Engineer: The target is peptidyl-tRNA hydrolase, with this sequence: MKQAIVARADLGMGRGKLAAQVAHASLSAYEDTDSQTRKRWKGEGQKKVVLKANGESELFQLADKAERAGIPHAIIRDAGHTQLDPGTVTALAVGPADDESVDRVTGDLSLY

The starting minibinder is: MTIRINLSALLGDDDDGFVEVRTPRDARRVIRAARRARRTGDLSGLLNVVADIYQDQRDAERRQ

Predicted starting complex, target first:
């Protein structure tokens, strides 16, 4: 099993901001996941991968794919305290789910 | 008790990357992972540590 976190590389987030956004997305999708799946994923080592996206539209397209596939997911937004506008979509987490299901959603995205 | 850690400051970045943890032990885990990430240029360890801590904190809340 794995969880894929897709973060906007086009926003120019610093590493600390990226880490915070990734963690919030990961938690939000985890909270949307049933307890049996959460336990299994944690028992297998909680594999996470961080991938790149280049725009808000790409994140929403991936979220739609996850929803149609019945996979836990969450989009998160930044509060806009820096160069980002308030409510900027920064990341999407997909899963945790089996590797093949996650790969069908995130497919060909590059590692961050 | 909540400990707020400025990840951006630890990494030498000029943005507002904060995380919050509940124990000094978890704070040390985050700080150590951030320092390693800054030294090596590889963020993967930091990202995993923060996410794991957040999940564990949420799971502990559910037991209450």

Analyst: All structures and binding effects here are predictions, presumably reasonable but not measured.

Engineer: What does Asp15Ser do in the binder's loop?

Analyst: The modelled interaction stays about the same, so the starting design remains the incumbent. Asp15 hydrogen-bonds to the backbone of target Gly14, while serine touches Gly14 and Lys17 and bonds to the Lys17 backbone. Binder Asp13 also loses its salt bridge to target Arg15. The gains and losses apparently balance.

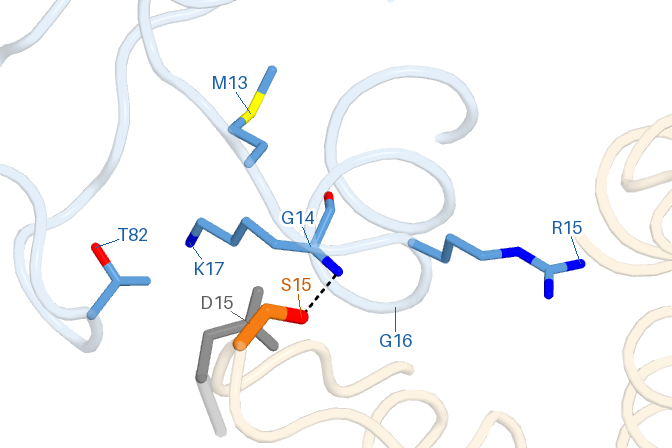
Asp15Ser near target Gly14 and Lys17, with the old side chain gray, the new one orange and target residues blue. These views use one predicted model apiece and draw its polar contacts as dashes; the text counts only contacts that most of the models share.

Engineer: What about Asp13Leu in that loop, with Asn48Glu in helix 3?

Analyst: The modelled interaction gets much weaker. Asp13 pairs with target Arg15 and bonds to the backbone of Arg15 and Gly16, which a leucine side chain cannot do. Asn48 only grazes target Lys48. The candidate cannot be placed reliably on the target, so its contacts cannot tell us which mutation is responsible.

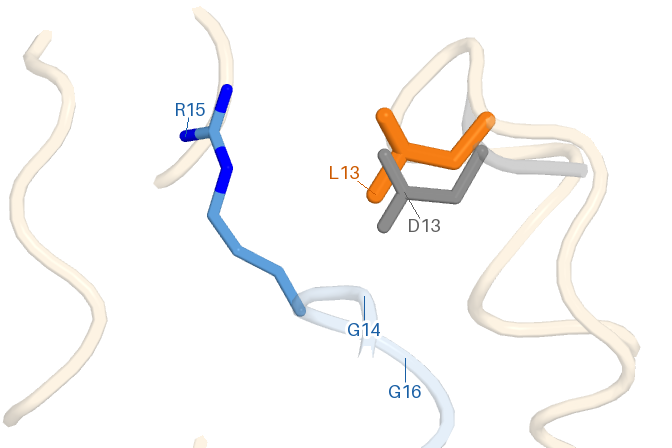
Asp13Leu beside target Gly14, Arg15 and Gly16.

Engineer: And Asp13Lys together with Leu47Ile in helix 3?

Analyst: This pair strengthens the modelled interaction and becomes the incumbent. Lysine gives up the aspartate's contacts, while isoleucine keeps target Ala19 and Val22 but loses target Val50. Elsewhere, binder Asp15 gains contact with target Lys17, and binder Leu43 with target Leu18. A better fit among neighbours may outweigh the losses, though neither mutation can be credited alone.

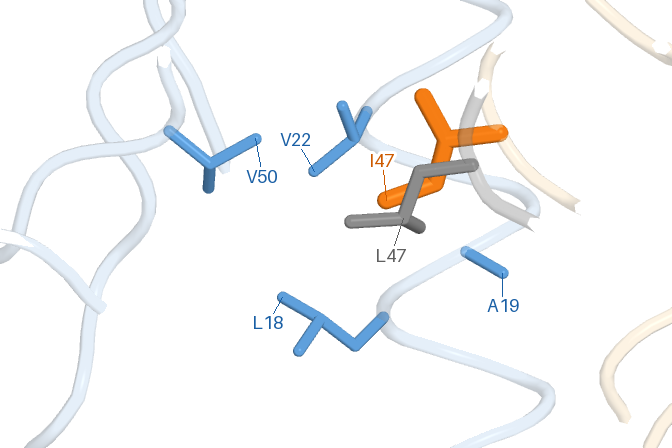
Leu47Ile among target Leu18, Ala19, Val22 and Val50.

Engineer: How do Leu46Phe and Asp56Asn fare, both in helix 3?

Analyst: They leave the modelled interaction far weaker. Phenylalanine touches target Ala19 as leucine does, adding bulk without a new partner. Neutral asparagine loses the salt bridge to target Lys42, and binder Leu43 leaves target Leu18. Either crowding or the missing charge could be at work.

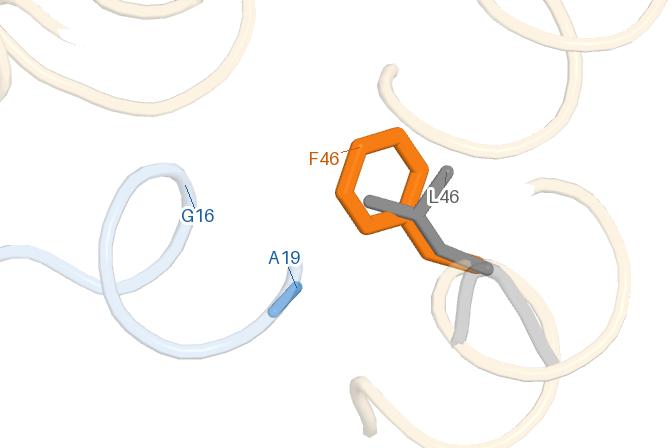
Leu46Phe near target Gly16 and Ala19.

Engineer: What happens with Gln55Ile alone, in the same helix?

Analyst: The modelled interaction gets stronger, and Ile55 is carried forward. Glutamine touches target Tyr30 and hydrogen-bonds to Gln46, whereas isoleucine nestles against target Leu27, Tyr30, Trp41 and Lys42. That largely hydrophobic patch plausibly suits a branched, nonpolar side chain. Binder Ala51 also gains packing, and binder Asp52 forms a salt bridge with target Lys48.

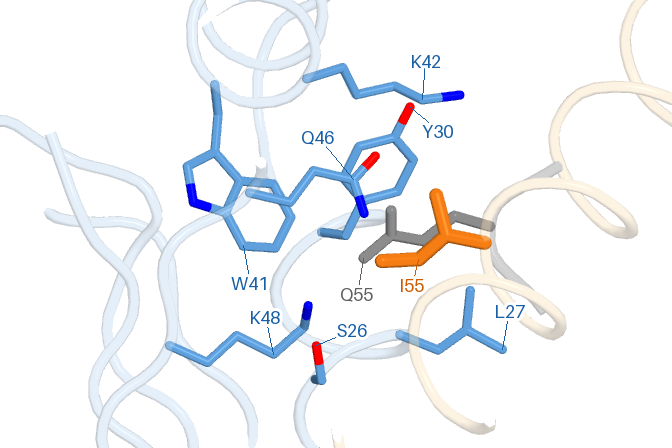
Gln55Ile among target Leu27, Tyr30, Trp41 and Lys42.

Engineer: Suppose Asp14Tyr in the loop comes with Val50Tyr in helix 3?

Analyst: The result is a much weaker modelled interaction. Asp14 bonds to the backbone of target Arg15 and Gly16, while Tyr14 finds no lasting partner. Tyr50 touches only target Ala23, as valine does. Lost hydrogen bonds and a large ring at a close helix contact may both contribute.

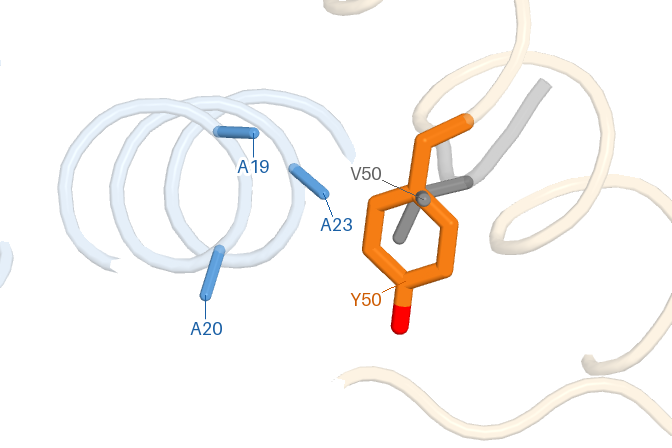
Val50Tyr facing target Ala19, Ala20 and Ala23.

Engineer: What of Ile55Phe and Arg58Pro in helix 3?

Analyst: The modelled interaction weakens sharply. In the incumbent, Ile55 sits on the hydrophobic patch, and Arg58 lies against target Leu27 and pairs with Glu31. The candidate has no dependable bound arrangement to compare. Proline lacks the backbone hydrogen a helix needs, making it a reasonable suspect, but phenylalanine is not cleared.

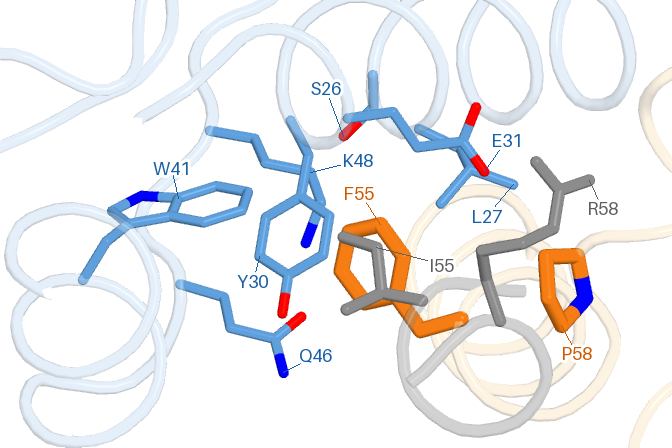
Ile55Phe and Arg58Pro near target Leu27, Tyr30, Glu31 and Trp41.

Engineer: How about Lys13Glu in the loop, plus Phe18Val in strand 2?

Analyst: A stronger modelled interaction makes this the new incumbent. Lys13 has no settled partner, but glutamate forms a salt bridge with target Arg15 and bonds to the backbone of Arg15 and Gly16. An acid suits both the positive charge and the backbone amides. Either residue at binder position 18 only brushes target Ala20, so glutamate is the likelier contributor, though it is not isolated.

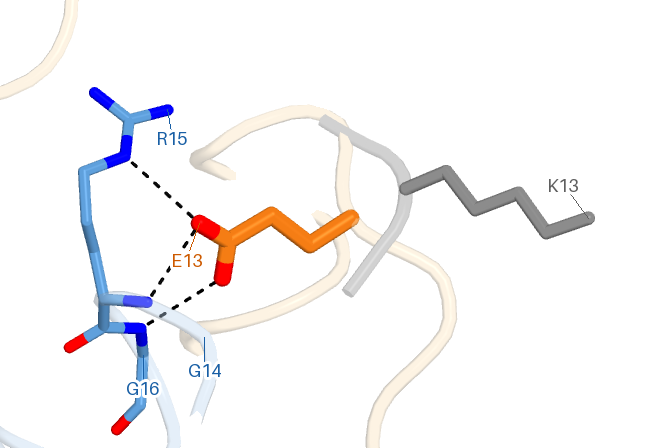
Lys13Glu beside target Gly14, Arg15 and Gly16.

Engineer: What follows from Leu43Tyr and Ile55Leu, both in helix 3?

Analyst: The modelled interaction hardly changes, and the incumbent stays. Tyr43 keeps target Arg15 but loses Leu18. Leu55 loses target Lys42 but keeps Leu27, Tyr30 and Trp41, suggesting that either aliphatic side chain can serve this patch.

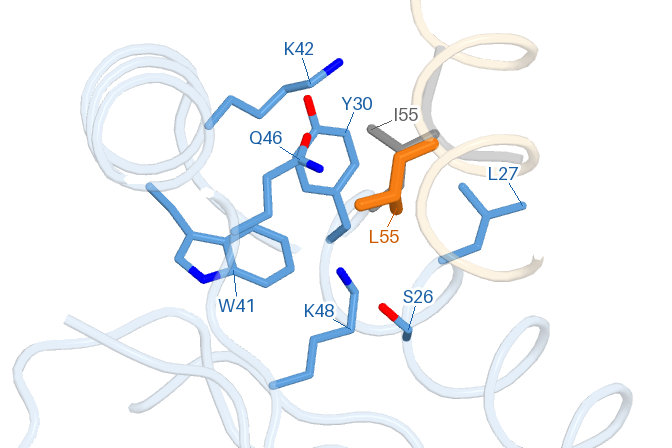
Ile55Leu among target Leu27, Tyr30, Trp41 and Lys42.

Engineer: And the loop mutations Asp15Tyr and Asp16Thr?

Analyst: Together they weaken the modelled interaction. Tyrosine drops the hydrogen bond to the backbone of target Gly14. Threonine still touches target Thr82 but cannot replace the salt bridge to Lys17. Removing two acids probably makes the loop a poorer match for this positively charged stretch.

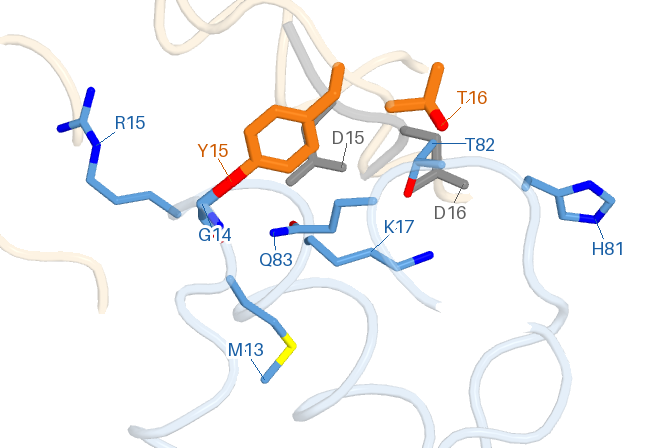
Asp15Tyr and Asp16Thr near target Gly14, Lys17 and Thr82.

Engineer: In helix 3, what do Val50Gln and Ile55Tyr give?

Analyst: The modelled interaction gets weaker. Gln50 keeps target Ala23 and bonds to the Ala19 backbone, while Tyr55 stays on the hydrophobic patch and bonds to target Ser26. However, binder Val19 and Ala51 lose their packing. The larger side chains may hold the surfaces apart, costing more than the new hydrogen bonds return.

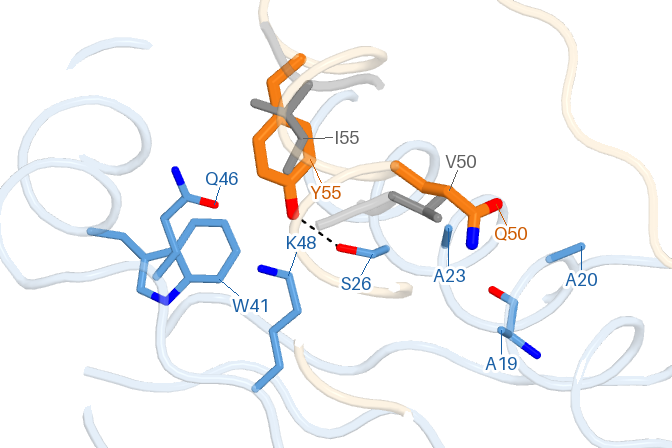
Val50Gln and Ile55Tyr near target Ala19, Ala23, Ser26 and Trp41.

Engineer: What about Glu13Trp in the loop, with Arg62His near the end of helix 3?

Analyst: That candidate's modelled interaction is far weaker. Tryptophan rests on target Arg15 and Gly16 without glutamate's hydrogen bonds or salt bridge. Histidine loses the pairing with target Glu31, and binder Asp16 loses its pairing with target Lys17. Losing charge pairs at both ends of the interface may explain the drop.

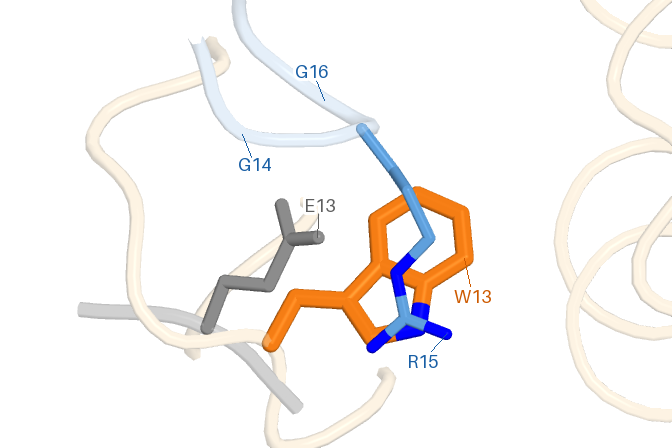
Glu13Trp beside target Gly14, Arg15 and Gly16.

Engineer: How does helix 3 take Leu43Phe and Arg58Gly?

Analyst: The modelled interaction is about as strong as before, so neither is kept. Phe43 retains target Arg15 but not Leu18. Glycine gives up the salt bridge to target Glu31 and scarcely reaches Leu27, which suggests that Arg58 matters less than its contacts imply.

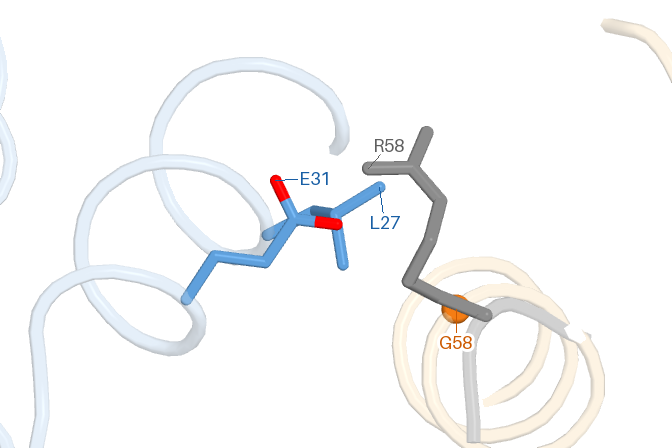
Arg58Gly opposite target Leu27 and Glu31.

Engineer: And Asp52Leu with Tyr54Leu, in that helix too?

Analyst: The modelled interaction grows stronger, and both join the incumbent. Leu52 rests against target Gln46, giving up a hydrogen bond to it and a salt bridge to Lys48. Leu54 keeps target Ala23 and His24 but loses Leu27. Meanwhile, Leu7 in binder helix 1 gains target Ala19 and Ala20. The binder may settle more snugly overall, since the local contacts alone do not explain the gain.

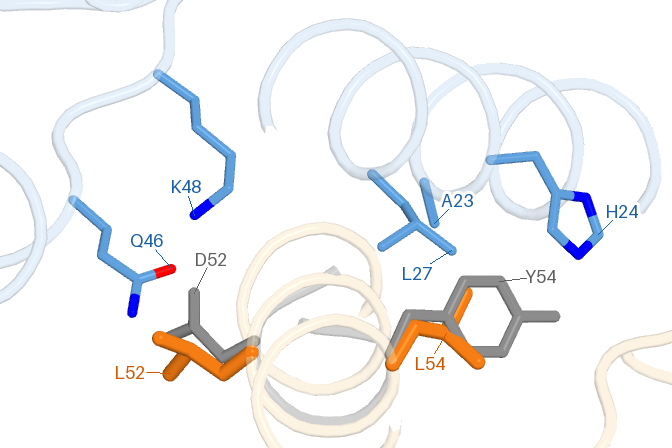
Asp52Leu and Tyr54Leu near target Ala23, His24, Leu27, Gln46 and Lys48.

Engineer: What if Leu52Asp restores the aspartate, alongside Asp59Glu further along the helix?

Analyst: There is no clear change in the modelled interaction, so Leu52 and Asp59 stay. Asp52 regains its bonds to target Gln46 and Lys48, while Glu59 keeps target Tyr30 but loses the salt bridge to Lys42. This hints that Tyr54Leu matters more in the preceding pair, although the present mutations could offset each other.

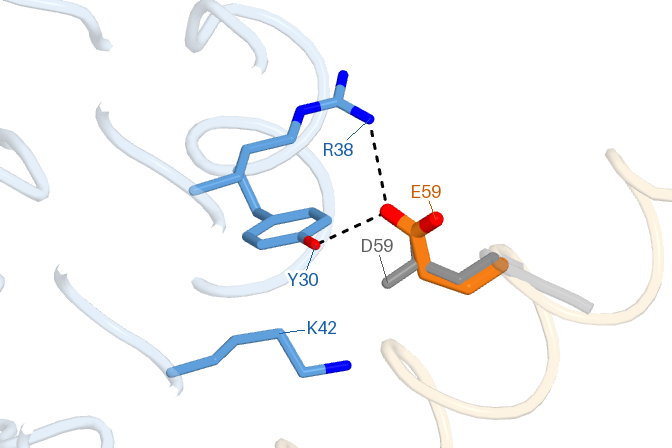
Asp59Glu near target Tyr30, Arg38 and Lys42.

Engineer: How do Leu11Phe in helix 1 and Arg58Lys in helix 3 compare?

Analyst: The modelled interaction holds level, and the incumbent stands. Lysine preserves arginine's charge and its contacts with target Leu27 and Glu31. Phe11 touches target Gly16 as well as Arg15 but loses the backbone hydrogen bond to Arg15, perhaps an even trade.

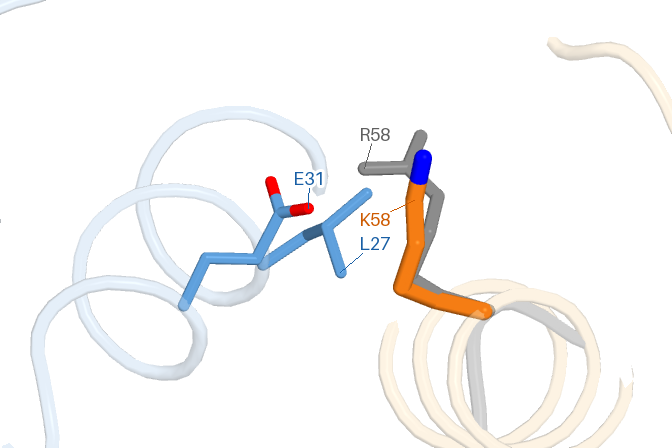
Arg58Lys opposite target Leu27 and Glu31.

Engineer: What does Asp59Glu do when paired with Arg62Trp?

Analyst: The modelled interaction is essentially unchanged, and neither is adopted. Glu59 again holds target Tyr30 without Lys42. Tryptophan swaps the salt bridge to target Glu31 for packing against Tyr30, Glu31 and Arg38, so this end of helix 3 seems to accept either kind of contact.

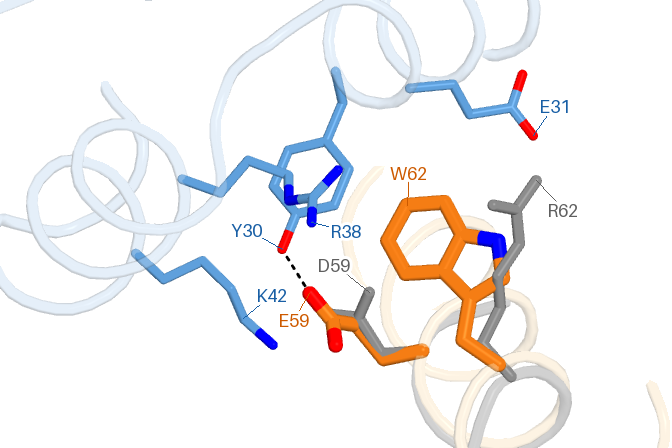
Asp59Glu and Arg62Trp near target Tyr30, Glu31, Arg38 and Lys42.

Engineer: And Leu11Phe with Asp56Leu in helix 3?

Analyst: This candidate roughly matches the incumbent's modelled interaction and does not replace it. Phe11 makes the same trade as before, and Leu56 loses the salt bridge to target Lys42. That bridge looks dispensable here, which points toward Leu46Phe as the problem in the earlier candidate containing Asp56Asn.

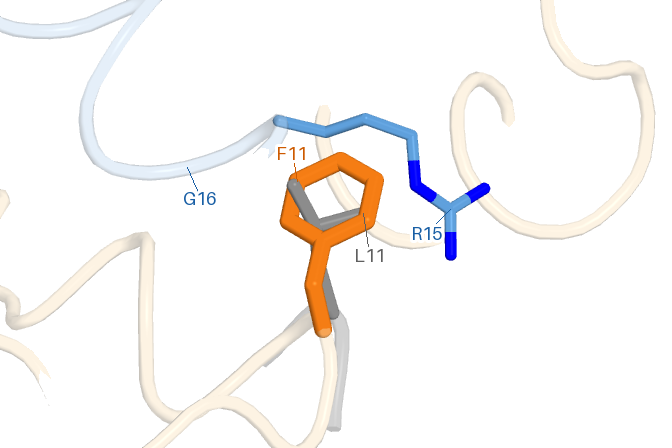
Leu11Phe beside target Arg15 and Gly16.

Engineer: What comes of Leu46Arg and Ala51Val in helix 3?

Analyst: The modelled interaction becomes much weaker. Arginine loses leucine's contact with target Ala19, while valine keeps target Ala23 and Lys48 and adds Ser26. Target Arg15 also loses its hydrogen bond with binder Leu11 and its salt bridge with binder Glu13. A charge at a nonpolar contact, or extra bulk at binder position 51, may unseat the binder.

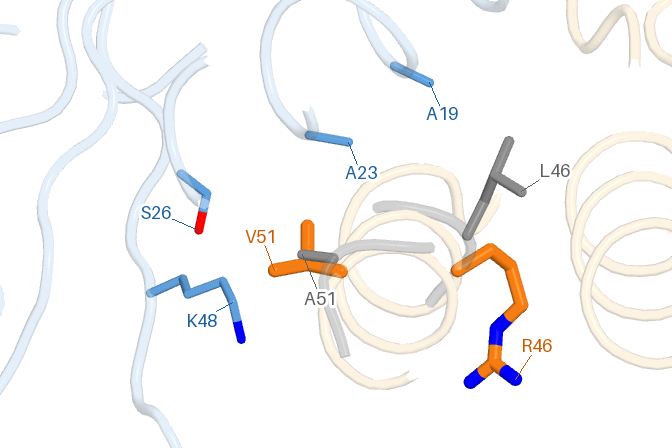
Leu46Arg and Ala51Val near target Ala19, Ala23, Ser26 and Lys48.

Engineer: Which design is best overall?

Analyst: It is the incumbent carrying Asp13Glu, Phe18Val, Leu47Ile, Asp52Leu, Tyr54Leu and Gln55Ile, whose modelled interaction is far stronger than the starting design's. Its sequence is: MTIRINLSALLGEDDDGVVEVRTPRDARRVIRAARRARRTGDLSGLINVVALILIDQRDAERRQ

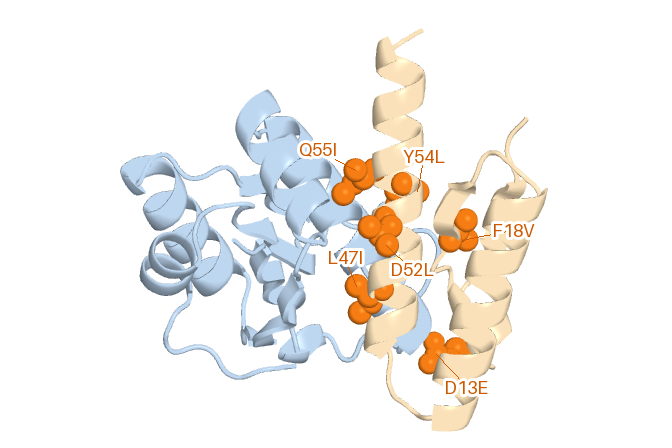
The final complex, with the target pale blue, the binder pale orange and side chains that differ from the start as orange spheres.

Engineer: So what does this target want from a binder?

Analyst: The predictions favor a close, nonpolar fit along the target helix bearing Ala19, Ala20 and Ala23, supplied by binder Leu7, Val19, Leu46, Ile47, Val50, Ala51 and Leu54. The clearest single preference is for isoleucine at binder position 55, against target Leu27, Tyr30 and Trp41, with leucine apparently acceptable too.

They also favor acids at binder positions 13 to 16, facing target Arg15, Lys17 and the nearby backbone, although one improved candidate carries Lys13. Binder positions 11, 43, 52, 56, 58 and 62 look more tolerant, and either acid at 59 keeps the bond to target Tyr30.

The predictions disfavor candidates with larger side chains at binder positions 46, 50 or 51, aromatic rings at 55, proline in helix 3, or bulky uncharged residues replacing the loop acids. Those warnings come from paired mutations, so each is provisional. Overall, a snug central fit appears to count for more than extra hydrogen bonds or salt bridges along helix 3.